User: The target is a nucleotidyltransferase domain-containing protein from the Terrabacteria group.

Target sequence: MDLRQNVIESIRTLAKRNGVCKVILFGSRARGDNSARSDIDFAASGGNVAKFALDVDEETPALLSYDVVDLDRPVRQELIQDIRRDGVVLFEQQKA

Starting antibody Fv, with heavy (HC) and light (LC) chains each numbered sequentially: VH: QVQLVQSGAEVKKPGSSVKVSCKASGGIFEFRGLQISWVRQAPGQGLEWMGGIIIIFDITNYAQKFQGRVTITADESTSTAYMELSSLRSEDTAVYYCARLDVGGSLDVWGQGTTVTVSS VL: DIQMTQSPSSVSTSVGDRVTITCRASQDINNYLAWYQQKPGKAPKLLIYDADNLQSGVPSRFSGSGSGTDFTLTISTLQPEDFATYYCQQAEDYPLTFGGGTKVDIK

This is the structural model for those sequences.
């Protein structure tokens, strides 16, 4: 996993704030085979995932692009397999 | 290619519950990779999505109409998904299908259907 | 919820005819649209996914088109086995929703 600790801490804070139940890092950053400019891919479920995605884009440290996939919306099977293969759970809590 | 085989027909009284099973062919690894939806069809009517599950993450989504009455679960050890509908009414009489959600959010593999009849 | 309005509700037609079925979404669904065929007493069968991609094993006389809110299923030369009910389904958002169906009957 190639992700700075201050980014991880920001993600956990933003997830709690928005009632998000699960956040998974996937893609090249989870594998550690990323380039310096690779996007940072998250998958999330529970709470207000749309607002979480906006907050991540606006408030997380780094000049890189963040993508948040909402697992509460229809997701292509290939993407589920990518997350299954490479995913690292960063945050998990029970539904309120 | 996965095949989905459902439990047999049920006759139920109003107020009771029904639990329909959907067994997937193949091993536990392939089952864990599935997204299963449940769709029903009342006699002479169209198709109605009830909810679904991403099995590996145990993430469920339900149509608001069924929220609170439907529970979708999976048992990896038997490669079987379940849909339980509680507080049955006569208008719940329908054929209930499980289906694999795959490319583009399409339902590409369907079970044979389970007829549930709710009558007094 | 995204409503899918399907038309016509039925069509009487003959073997060899061209059949066109339309489906309209209440909001933009990109190309996340599927078409199904259902015969009496049977489960639906997927024909088209992502608006215009033919599912494996489906005859090439079936085609899909459209994006956004307006979609079309075309059967170029109707065969005897094509008399059935057809449904569209959107996958942009949950709940997944279906059109009301189009019954294709023999004239």
């Amino acid at each position: 996993m190639d992700l700075r600790q201050n980014v991880i801490e920001s993600i956990r804070t933003l997830a709690k704030r928005n009632g998000v139940c699960k956040v998974i890092l996937f893609g090249s950053r989870a594998r550690g085979d990323n380039s310096a400019r690779s996007d940072i891919d998250f998958a999330a479920s529970g709470g207000n995932v749309a607002k979480f995605a906006l907050d991540v884009d606006e408030e997380t440290p780094a000049l890189l692009s963040y993508d948040v996939v909402d697992l509460d919306r229809p997701v292509r099977q290939e993407l589920i397999q990518d997350i299954r293969r490479d995913g690292v759970v960063l945050f998990e809590q029970q539904k309120a | 290619q996965v095949q989905l085989v459902q439990s047999g027909a049920e006759v139920k009284k109003p107020g009771s519950s029904v639990k329909v099973s959907c067994k997937a062919s193949g091993g536990i690894f392939e089952f864990r990779g599935l997204q299963i939806s449940w769709v029903r069809q009342a006699p002479g009517q169209g198709l109605e999505w009830m909810g679904g599950i991403i099995i590996i993450f145990d993430i469920t989504n339900y149509a608001q109409k069924f929220q609170g009455r439907v529970t979708i679960t999976a048992d990896e050890s038997t490669s079987t998904a379940y849909m339980e509908l509680s507080s049955l009414r006569s208008e719940d009489t329908a054929v209930y299908y499980c289906a694999r959600l795959d490319v583009g959010g399409s339902l590409d593999v369907w079970g044979q259907g389970t007829t549930v009849t709710v009558s007094s | 919820d995204i409503q899918m309005t399907q038309s016509p509700s039925s069509v009487s037609t003959s073997v060899g005819d061209r059949v066109t079925i339309t489906c309209r979404a209440s909001q933009d669904i990109n190309n996340y649209l599927a078409w199904y065929q259902q015969k009496p007493g049977k489960a639906p069968k997927l024909l088209i996914y992502d608006a215009d991609n033919l599912q494996s094993g489906v005859p090439s006389r079936f085609s899909g088109s459209g994006s956004g809110t307006d979609f079309t299923l075309t059967i170029s030369t109707l065969q005897p086995e094509d008399f059935a009910t057809y449904y569209c389904q959107q996958a942009e958002d949950y709940p997944l929703t279906f059109g009301g169906g189009t019954k294709v009957d023999i004239k």

Reply: All structures and outcomes discussed here are computed predictions, not experimental measurements.

User: What does HC F29Q with LC Y94S do?

Reply: Predicted affinity decreases sharply. In the starting design, our baseline, HC Phe29 in CDR-H1 rests against target Arg84 and makes a backbone hydrogen bond to it, while LC Tyr94 in CDR-L3 covers target Asp72, Arg73 and Pro74. The variant has no reliable pose, but losing two aromatic surfaces is a plausible cause.

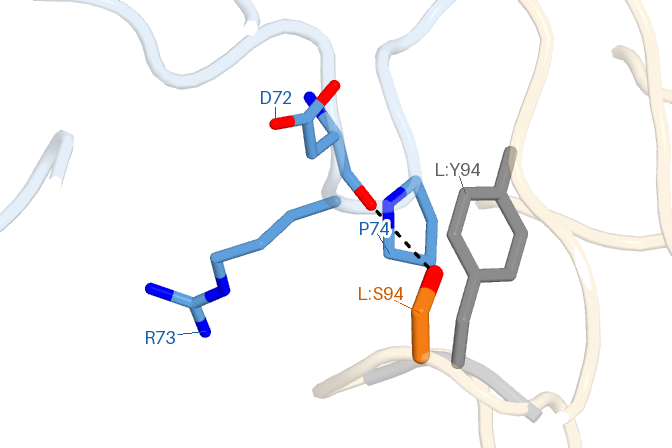
LC Y94S beside target Asp72, Arg73 and Pro74, with the old side chain gray, the new one orange and the target blue. These views use one predicted model apiece and draw its polar contacts as dashes; the description keeps to bonds found in a majority of the models.

User: How about HC L101T/G104N?

Reply: This pair is predicted to diminish binding. The original CDR-H3 residues only graze the target, HC Leu101 at Gln77 and HC Gly104 at Arg76. The variant cannot be placed with confidence, and such faint contacts leave the loss unexplained.

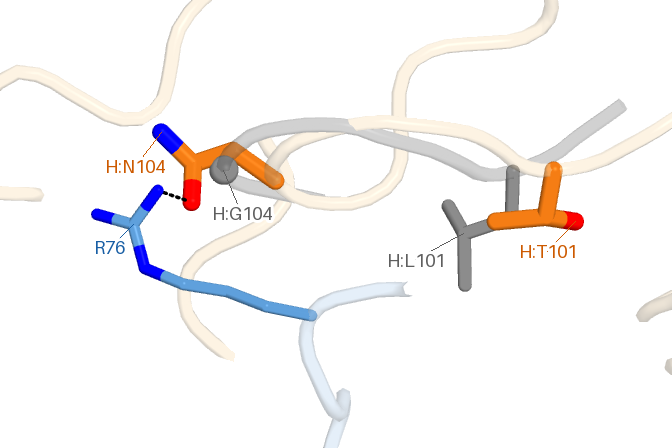
HC L101T/G104N near target Arg76.

User: And HC G33H/G104D?

Reply: Predicted affinity decreases greatly. The backbone of HC Gly33 in CDR-H1 hydrogen-bonds to target Gln77 and Gln81 in the baseline. Replacing two glycines might alter the loops' shapes, but the new pose is too uncertain to tell.

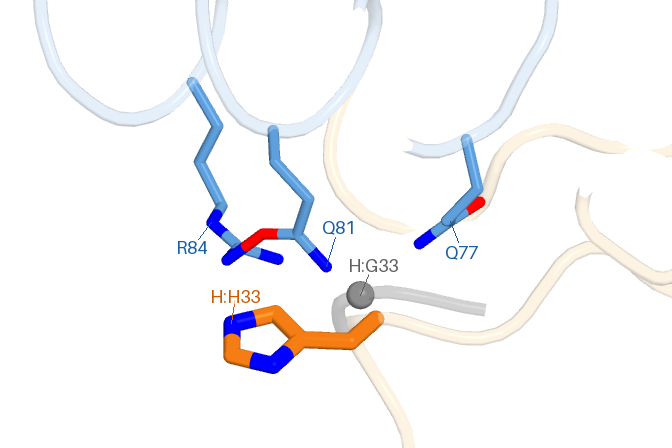
HC G33H with target Gln77, Gln81 and Arg84.

User: What happens with HC F57V and LC D93Y?

Reply: Predicted affinity is about unchanged, so the baseline stays. HC Phe57 in CDR-H2 sits on a hydrophobic patch of target Ile24, Leu71, Ile80 and Ile83. Valine keeps only Ile24 but adds a backbone hydrogen bond to target Lys22. LC Tyr93 trades a salt bridge with target Arg73 for packing. Backbone bonds to target Gln81 and Arg73 also go, so the contacts do not readily explain the tie.

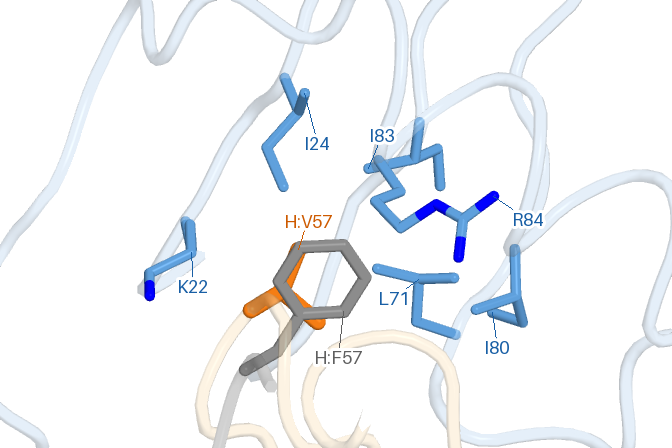
HC F57V with target Lys22, Ile24, Leu71, Ile80, Ile83 and Arg84.

User: What about HC G33H/Q35P with LC E92L?

Reply: These are predicted to diminish binding severely. In the baseline, HC Gln35 hydrogen-bonds to target Gln77 and the Val75 backbone, alongside the bonds from HC Gly33. LC Glu92 holds target Arg73 by a salt bridge and a backbone bond. No dependable pose emerges, though proline cannot supply glutamine's hydrogen bonds and may distort the chain.

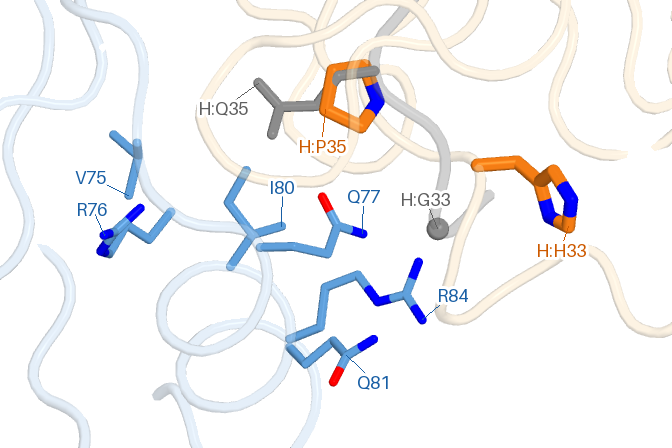
HC G33H/Q35P with target Val75, Arg76, Gln77, Ile80, Gln81 and Arg84.

User: And HC G33D/I59V?

Reply: Predicted affinity holds level, and neither edit is kept. HC Asp33 retains the backbone bond to target Gln77, loses the one to Gln81 and forms a salt bridge with Arg84, perhaps an even trade. HC Val59 meets target Ser45 and Leu71 as isoleucine does.

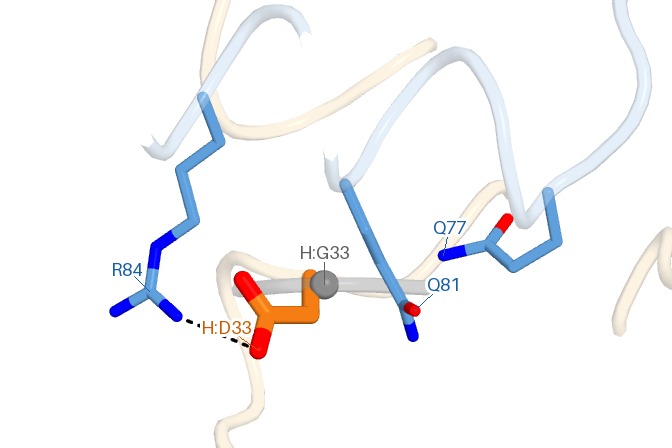
HC G33D with target Gln77, Gln81 and Arg84.

User: How does HC I59T/D102N with LC E92L fare?

Reply: Predicted affinity decreases. All three sites loosen: HC Thr59 only brushes target Ser45 and Leu71, HC Asn102 gives up packing against Gln77, and LC Leu92 loses both bonds to Arg73. Elsewhere, a backbone bond to target Lys22 appears and one to Gln81 disappears. Several small losses may add up.

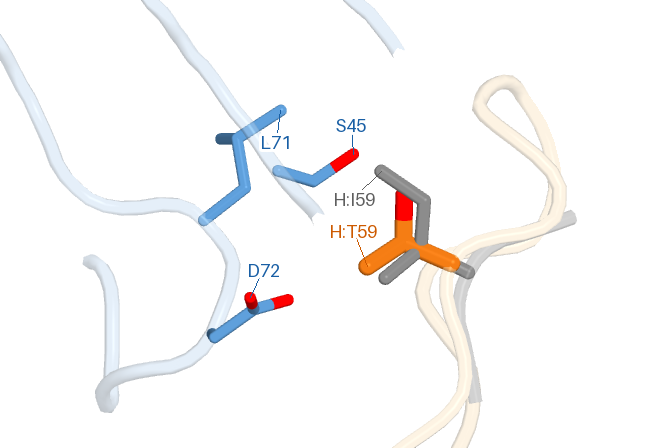
HC I59T with target Ser45, Leu71 and Asp72.

User: What of HC F57Y with LC Y94F?

Reply: Predicted affinity decreases steeply, with no trustworthy pose. One edit adds a hydroxyl to the ring on the target's hydrophobic patch, and the other removes one from the ring on its Asp72 to Pro74 loop. Burying a polar group could be costly, but either edit may be responsible.

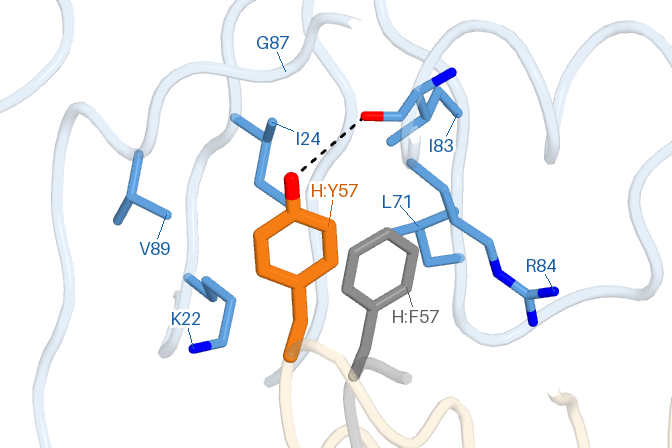
HC F57Y with target Lys22, Ile24, Leu71, Ile83, Arg84, Gly87 and Val89.

User: And HC I56V with LC E92I?

Reply: This variant is predicted to boost binding and becomes the baseline. HC Val56 still leans on target Arg84. LC Ile92 drops the salt bridge to target Arg73 but keeps the backbone bond, suggesting that this charge is dispensable. HC Phe57 gains a backbone bond to target Lys22, which may help, though neither edit is isolated.

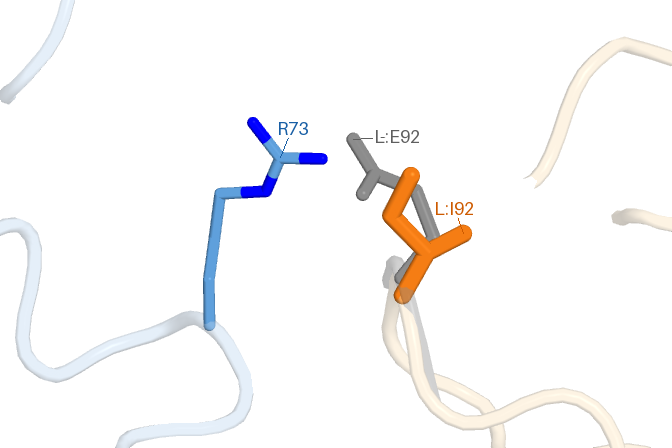
LC E92I beside target Arg73.

User: What does HC G33D/N61R do?

Reply: Predicted affinity decreases. HC Asp33 forms a salt bridge with target Arg84, and HC Arg61 adds a salt bridge and hydrogen bond to asparagine's packing against target Asp72. However, HC Phe29 leaves Arg84, HC Gln35 loses its bond to Gln77, and the backbone bond to target Gln81 goes. These losses may outweigh the new charge pairs.

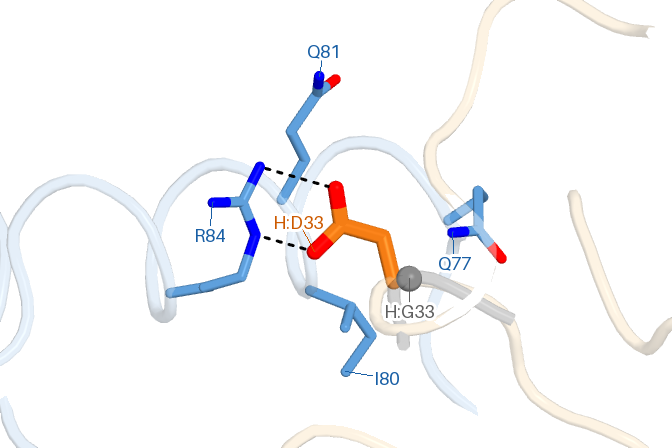
HC G33D with target Gln77, Ile80, Gln81 and Arg84.

User: How about LC D93E/Y94V?

Reply: It is predicted to diminish binding greatly. LC Glu93 lacks aspartate's salt bridge to target Arg73. LC Val94 leaves tyrosine's site, touching target Ile80 and pairing backbones with Val75. Contacts from HC Asp102 and LC Ile92 also vanish, suggesting that the binder shifts once this grip is gone.

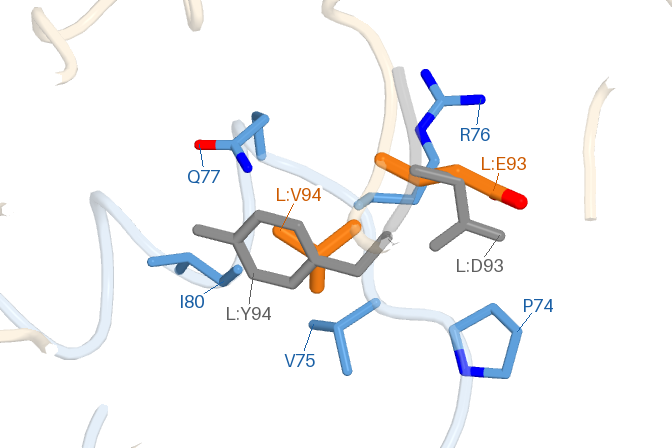
LC D93E/Y94V with target Pro74, Val75, Arg76, Gln77 and Ile80, the old binder laid onto the new pose.

User: And LC I92T/Y94W?

Reply: A large decrease in predicted affinity follows. LC Thr92 loses the backbone bond to target Arg73, while LC Trp94 still covers Arg73 and Pro74 and hydrogen-bonds to the Asp72 backbone. At target Arg84, a salt bridge from HC Glu30 replaces the HC Phe29 contacts. These changes hardly explain so large a drop.

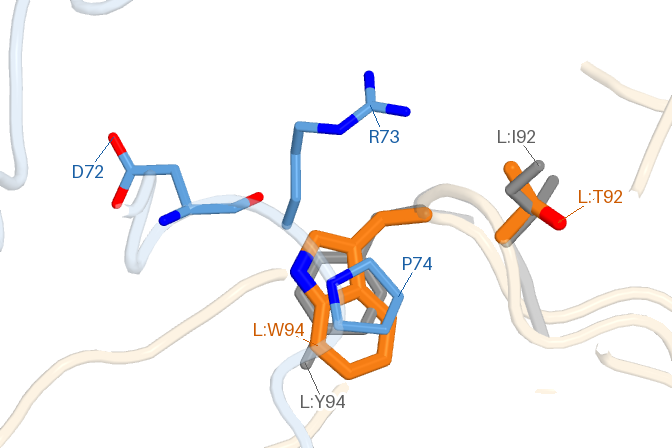
LC I92T/Y94W with target Asp72, Arg73 and Pro74.

User: What happens with HC G33M/I59V/L101K?

Reply: Predicted affinity increases, and all three edits enter the baseline. HC Met33 keeps the backbone bond to target Gln77 and lies along helix residues Ile80, Gln81 and Arg84, plausibly filling space that glycine leaves empty. HC Val59 preserves isoleucine's contacts, and HC Lys101 stays peripheral. LC Tyr32 now meets target Arg76, while HC Phe29 releases Arg84 and LC Ile92 loses its bond to Arg73.

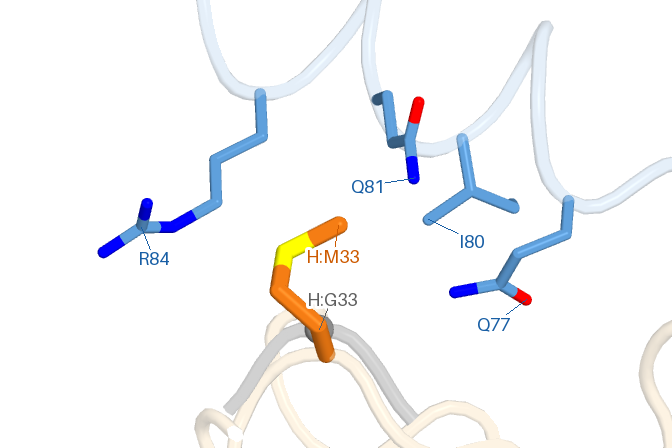
HC G33M with target Gln77, Ile80, Gln81 and Arg84.

User: What about HC M33G/V59I/G105L?

Reply: This is predicted to diminish binding sharply. It removes the methionine from the target helix, restores HC Ile59 and enlarges HC Gly105, which only skims target Arg76. Without a reliable pose, the contacts cannot apportion the loss.

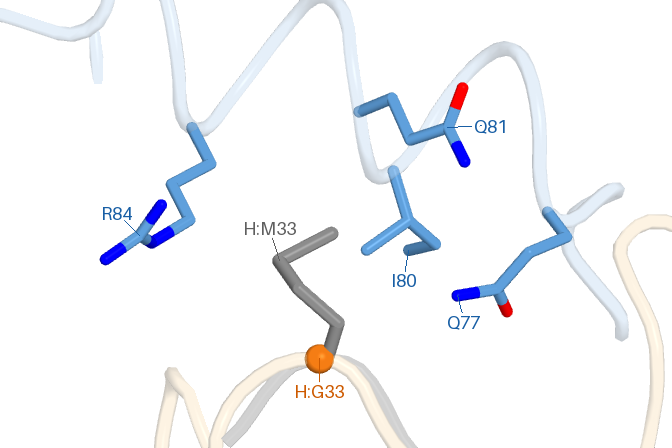
HC M33G with target Gln77, Ile80, Gln81 and Arg84, the variant laid onto the earlier design's pose.

User: And just HC M33G/V59I?

Reply: Predicted affinity again decreases sharply, so the drop does not require HC Leu105. HC Ile59 touches the same target residues as valine. HC Gly33 recovers the backbone bond to target Gln81 but lacks methionine's packing, which seems the likelier cause.

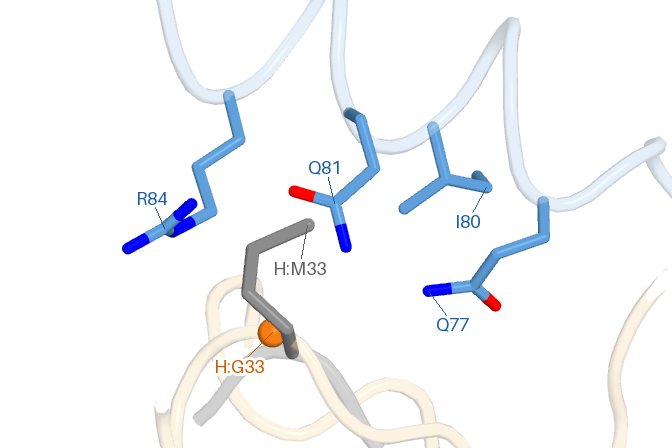
HC M33G with target Gln77, Ile80, Gln81 and Arg84.

User: How does HC V59I/G105L compare?

Reply: Predicted affinity barely moves, and the baseline stands. HC Leu105 reaches target Pro74, Val75 and Arg76, with no net benefit here, and HC Ile59 keeps Ser45 and Leu71. This points further to losing HC Met33 as the main cost in the previous two variants.

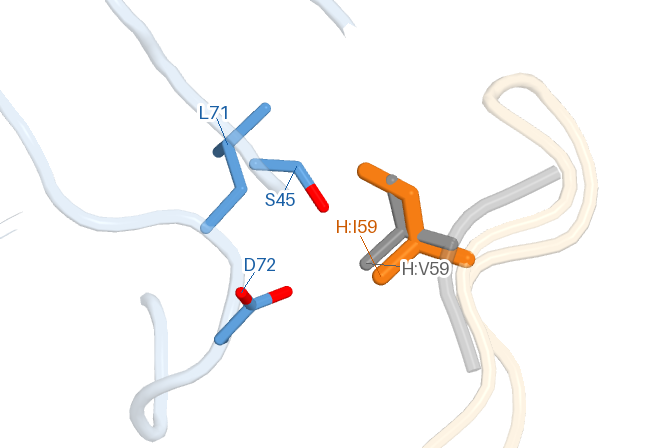
HC V59I with target Ser45, Leu71 and Asp72.

User: And HC M33Y/F57V/G105D?

Reply: Together they are predicted to diminish binding greatly. HC Tyr33 no longer packs against target Ile80 or Gln81, and HC Val57 gives up Ile80, Ile83 and Arg84. HC Asp105 gains a salt bridge to target Arg76 and HC Gln35 meets Ile80, apparently too little to offset uncovering the helix.

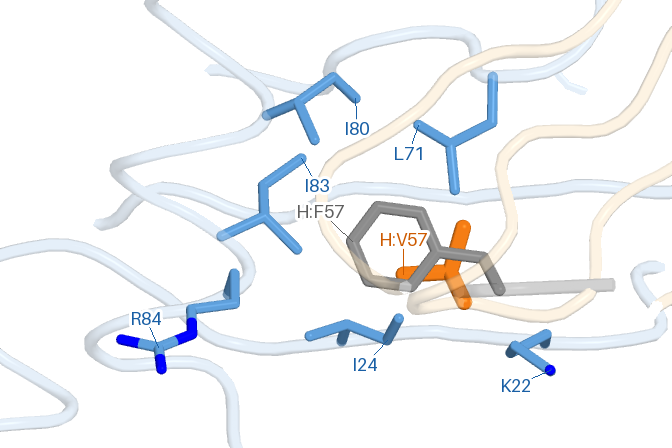
HC F57V with target Lys22, Ile24, Leu71, Ile80, Ile83 and Arg84.

User: What does HC K101L/G105L do?

Reply: Predicted affinity increases, making this the baseline. HC Leu105 covers target Pro74, Val75 and Arg76, which glycine scarcely reaches, while HC Leu101, like lysine, makes little contact. The added packing may help, as may removing a positive charge near an arginine-rich surface. Since HC V59I/G105L only ties, Leu105 cannot take sole credit.

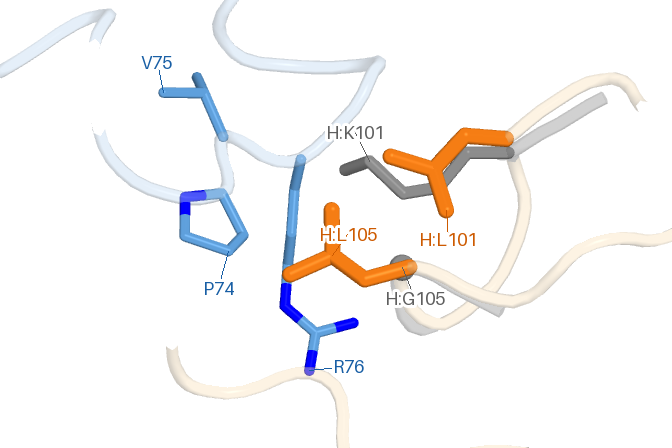
HC K101L/G105L with target Pro74, Val75 and Arg76.

User: Which design is best overall?

Reply: The current baseline, carrying HC G33M/I56V/I59V/G105L and LC E92I. Its predicted affinity is far above the start's, and its interface is modelled with confidence.

Its sequence: VH: QVQLVQSGAEVKKPGSSVKVSCKASGGIFEFRMLQISWVRQAPGQGLEWMGGIIIVFDVTNYAQKFQGRVTITADESTSTAYMELSSLRSEDTAVYYCARLDVGLSLDVWGQGTTVTVSS VL: DIQMTQSPSSVSTSVGDRVTITCRASQDINNYLAWYQQKPGKAPKLLIYDADNLQSGVPSRFSGSGSGTDFTLTISTLQPEDFATYYCQQAIDYPLTFGGGTKVDIK

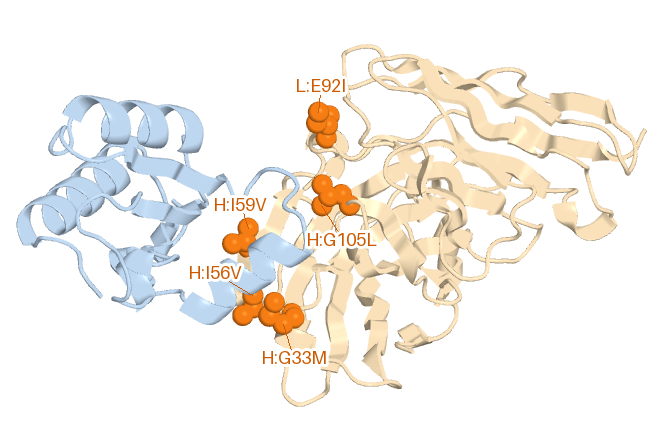
The final complex, with the target pale blue, the binder pale orange and side chains that differ from the start as orange spheres.

User: What does this target want from a binder?

Reply: The predictions favor hydrophobic cover on the target helix from Gln77 to Arg84 and the patch beside it: flexible methionine at HC 33, phenylalanine at HC 57, and aliphatic residues at HC 54, 56 and 59. Along the target's Asp72 to Arg76 loop, they favor tyrosine at LC 94 and leucine at HC 105, together with HC Leu101. Polar support comes from HC Gln35's hydrogen bonds and from acidic HC Glu30, LC Asp50 and LC Asp93, which pair with target Arg84, Arg76 and Arg73 respectively.

They disfavor stripping packing from the helix or adding salt bridges at the expense of existing contacts. Every variant that replaces LC Tyr94 or HC Gly104, or introduces HC His33 or Pro35, loses predicted affinity, so those edits look best avoided, although each appears only alongside others.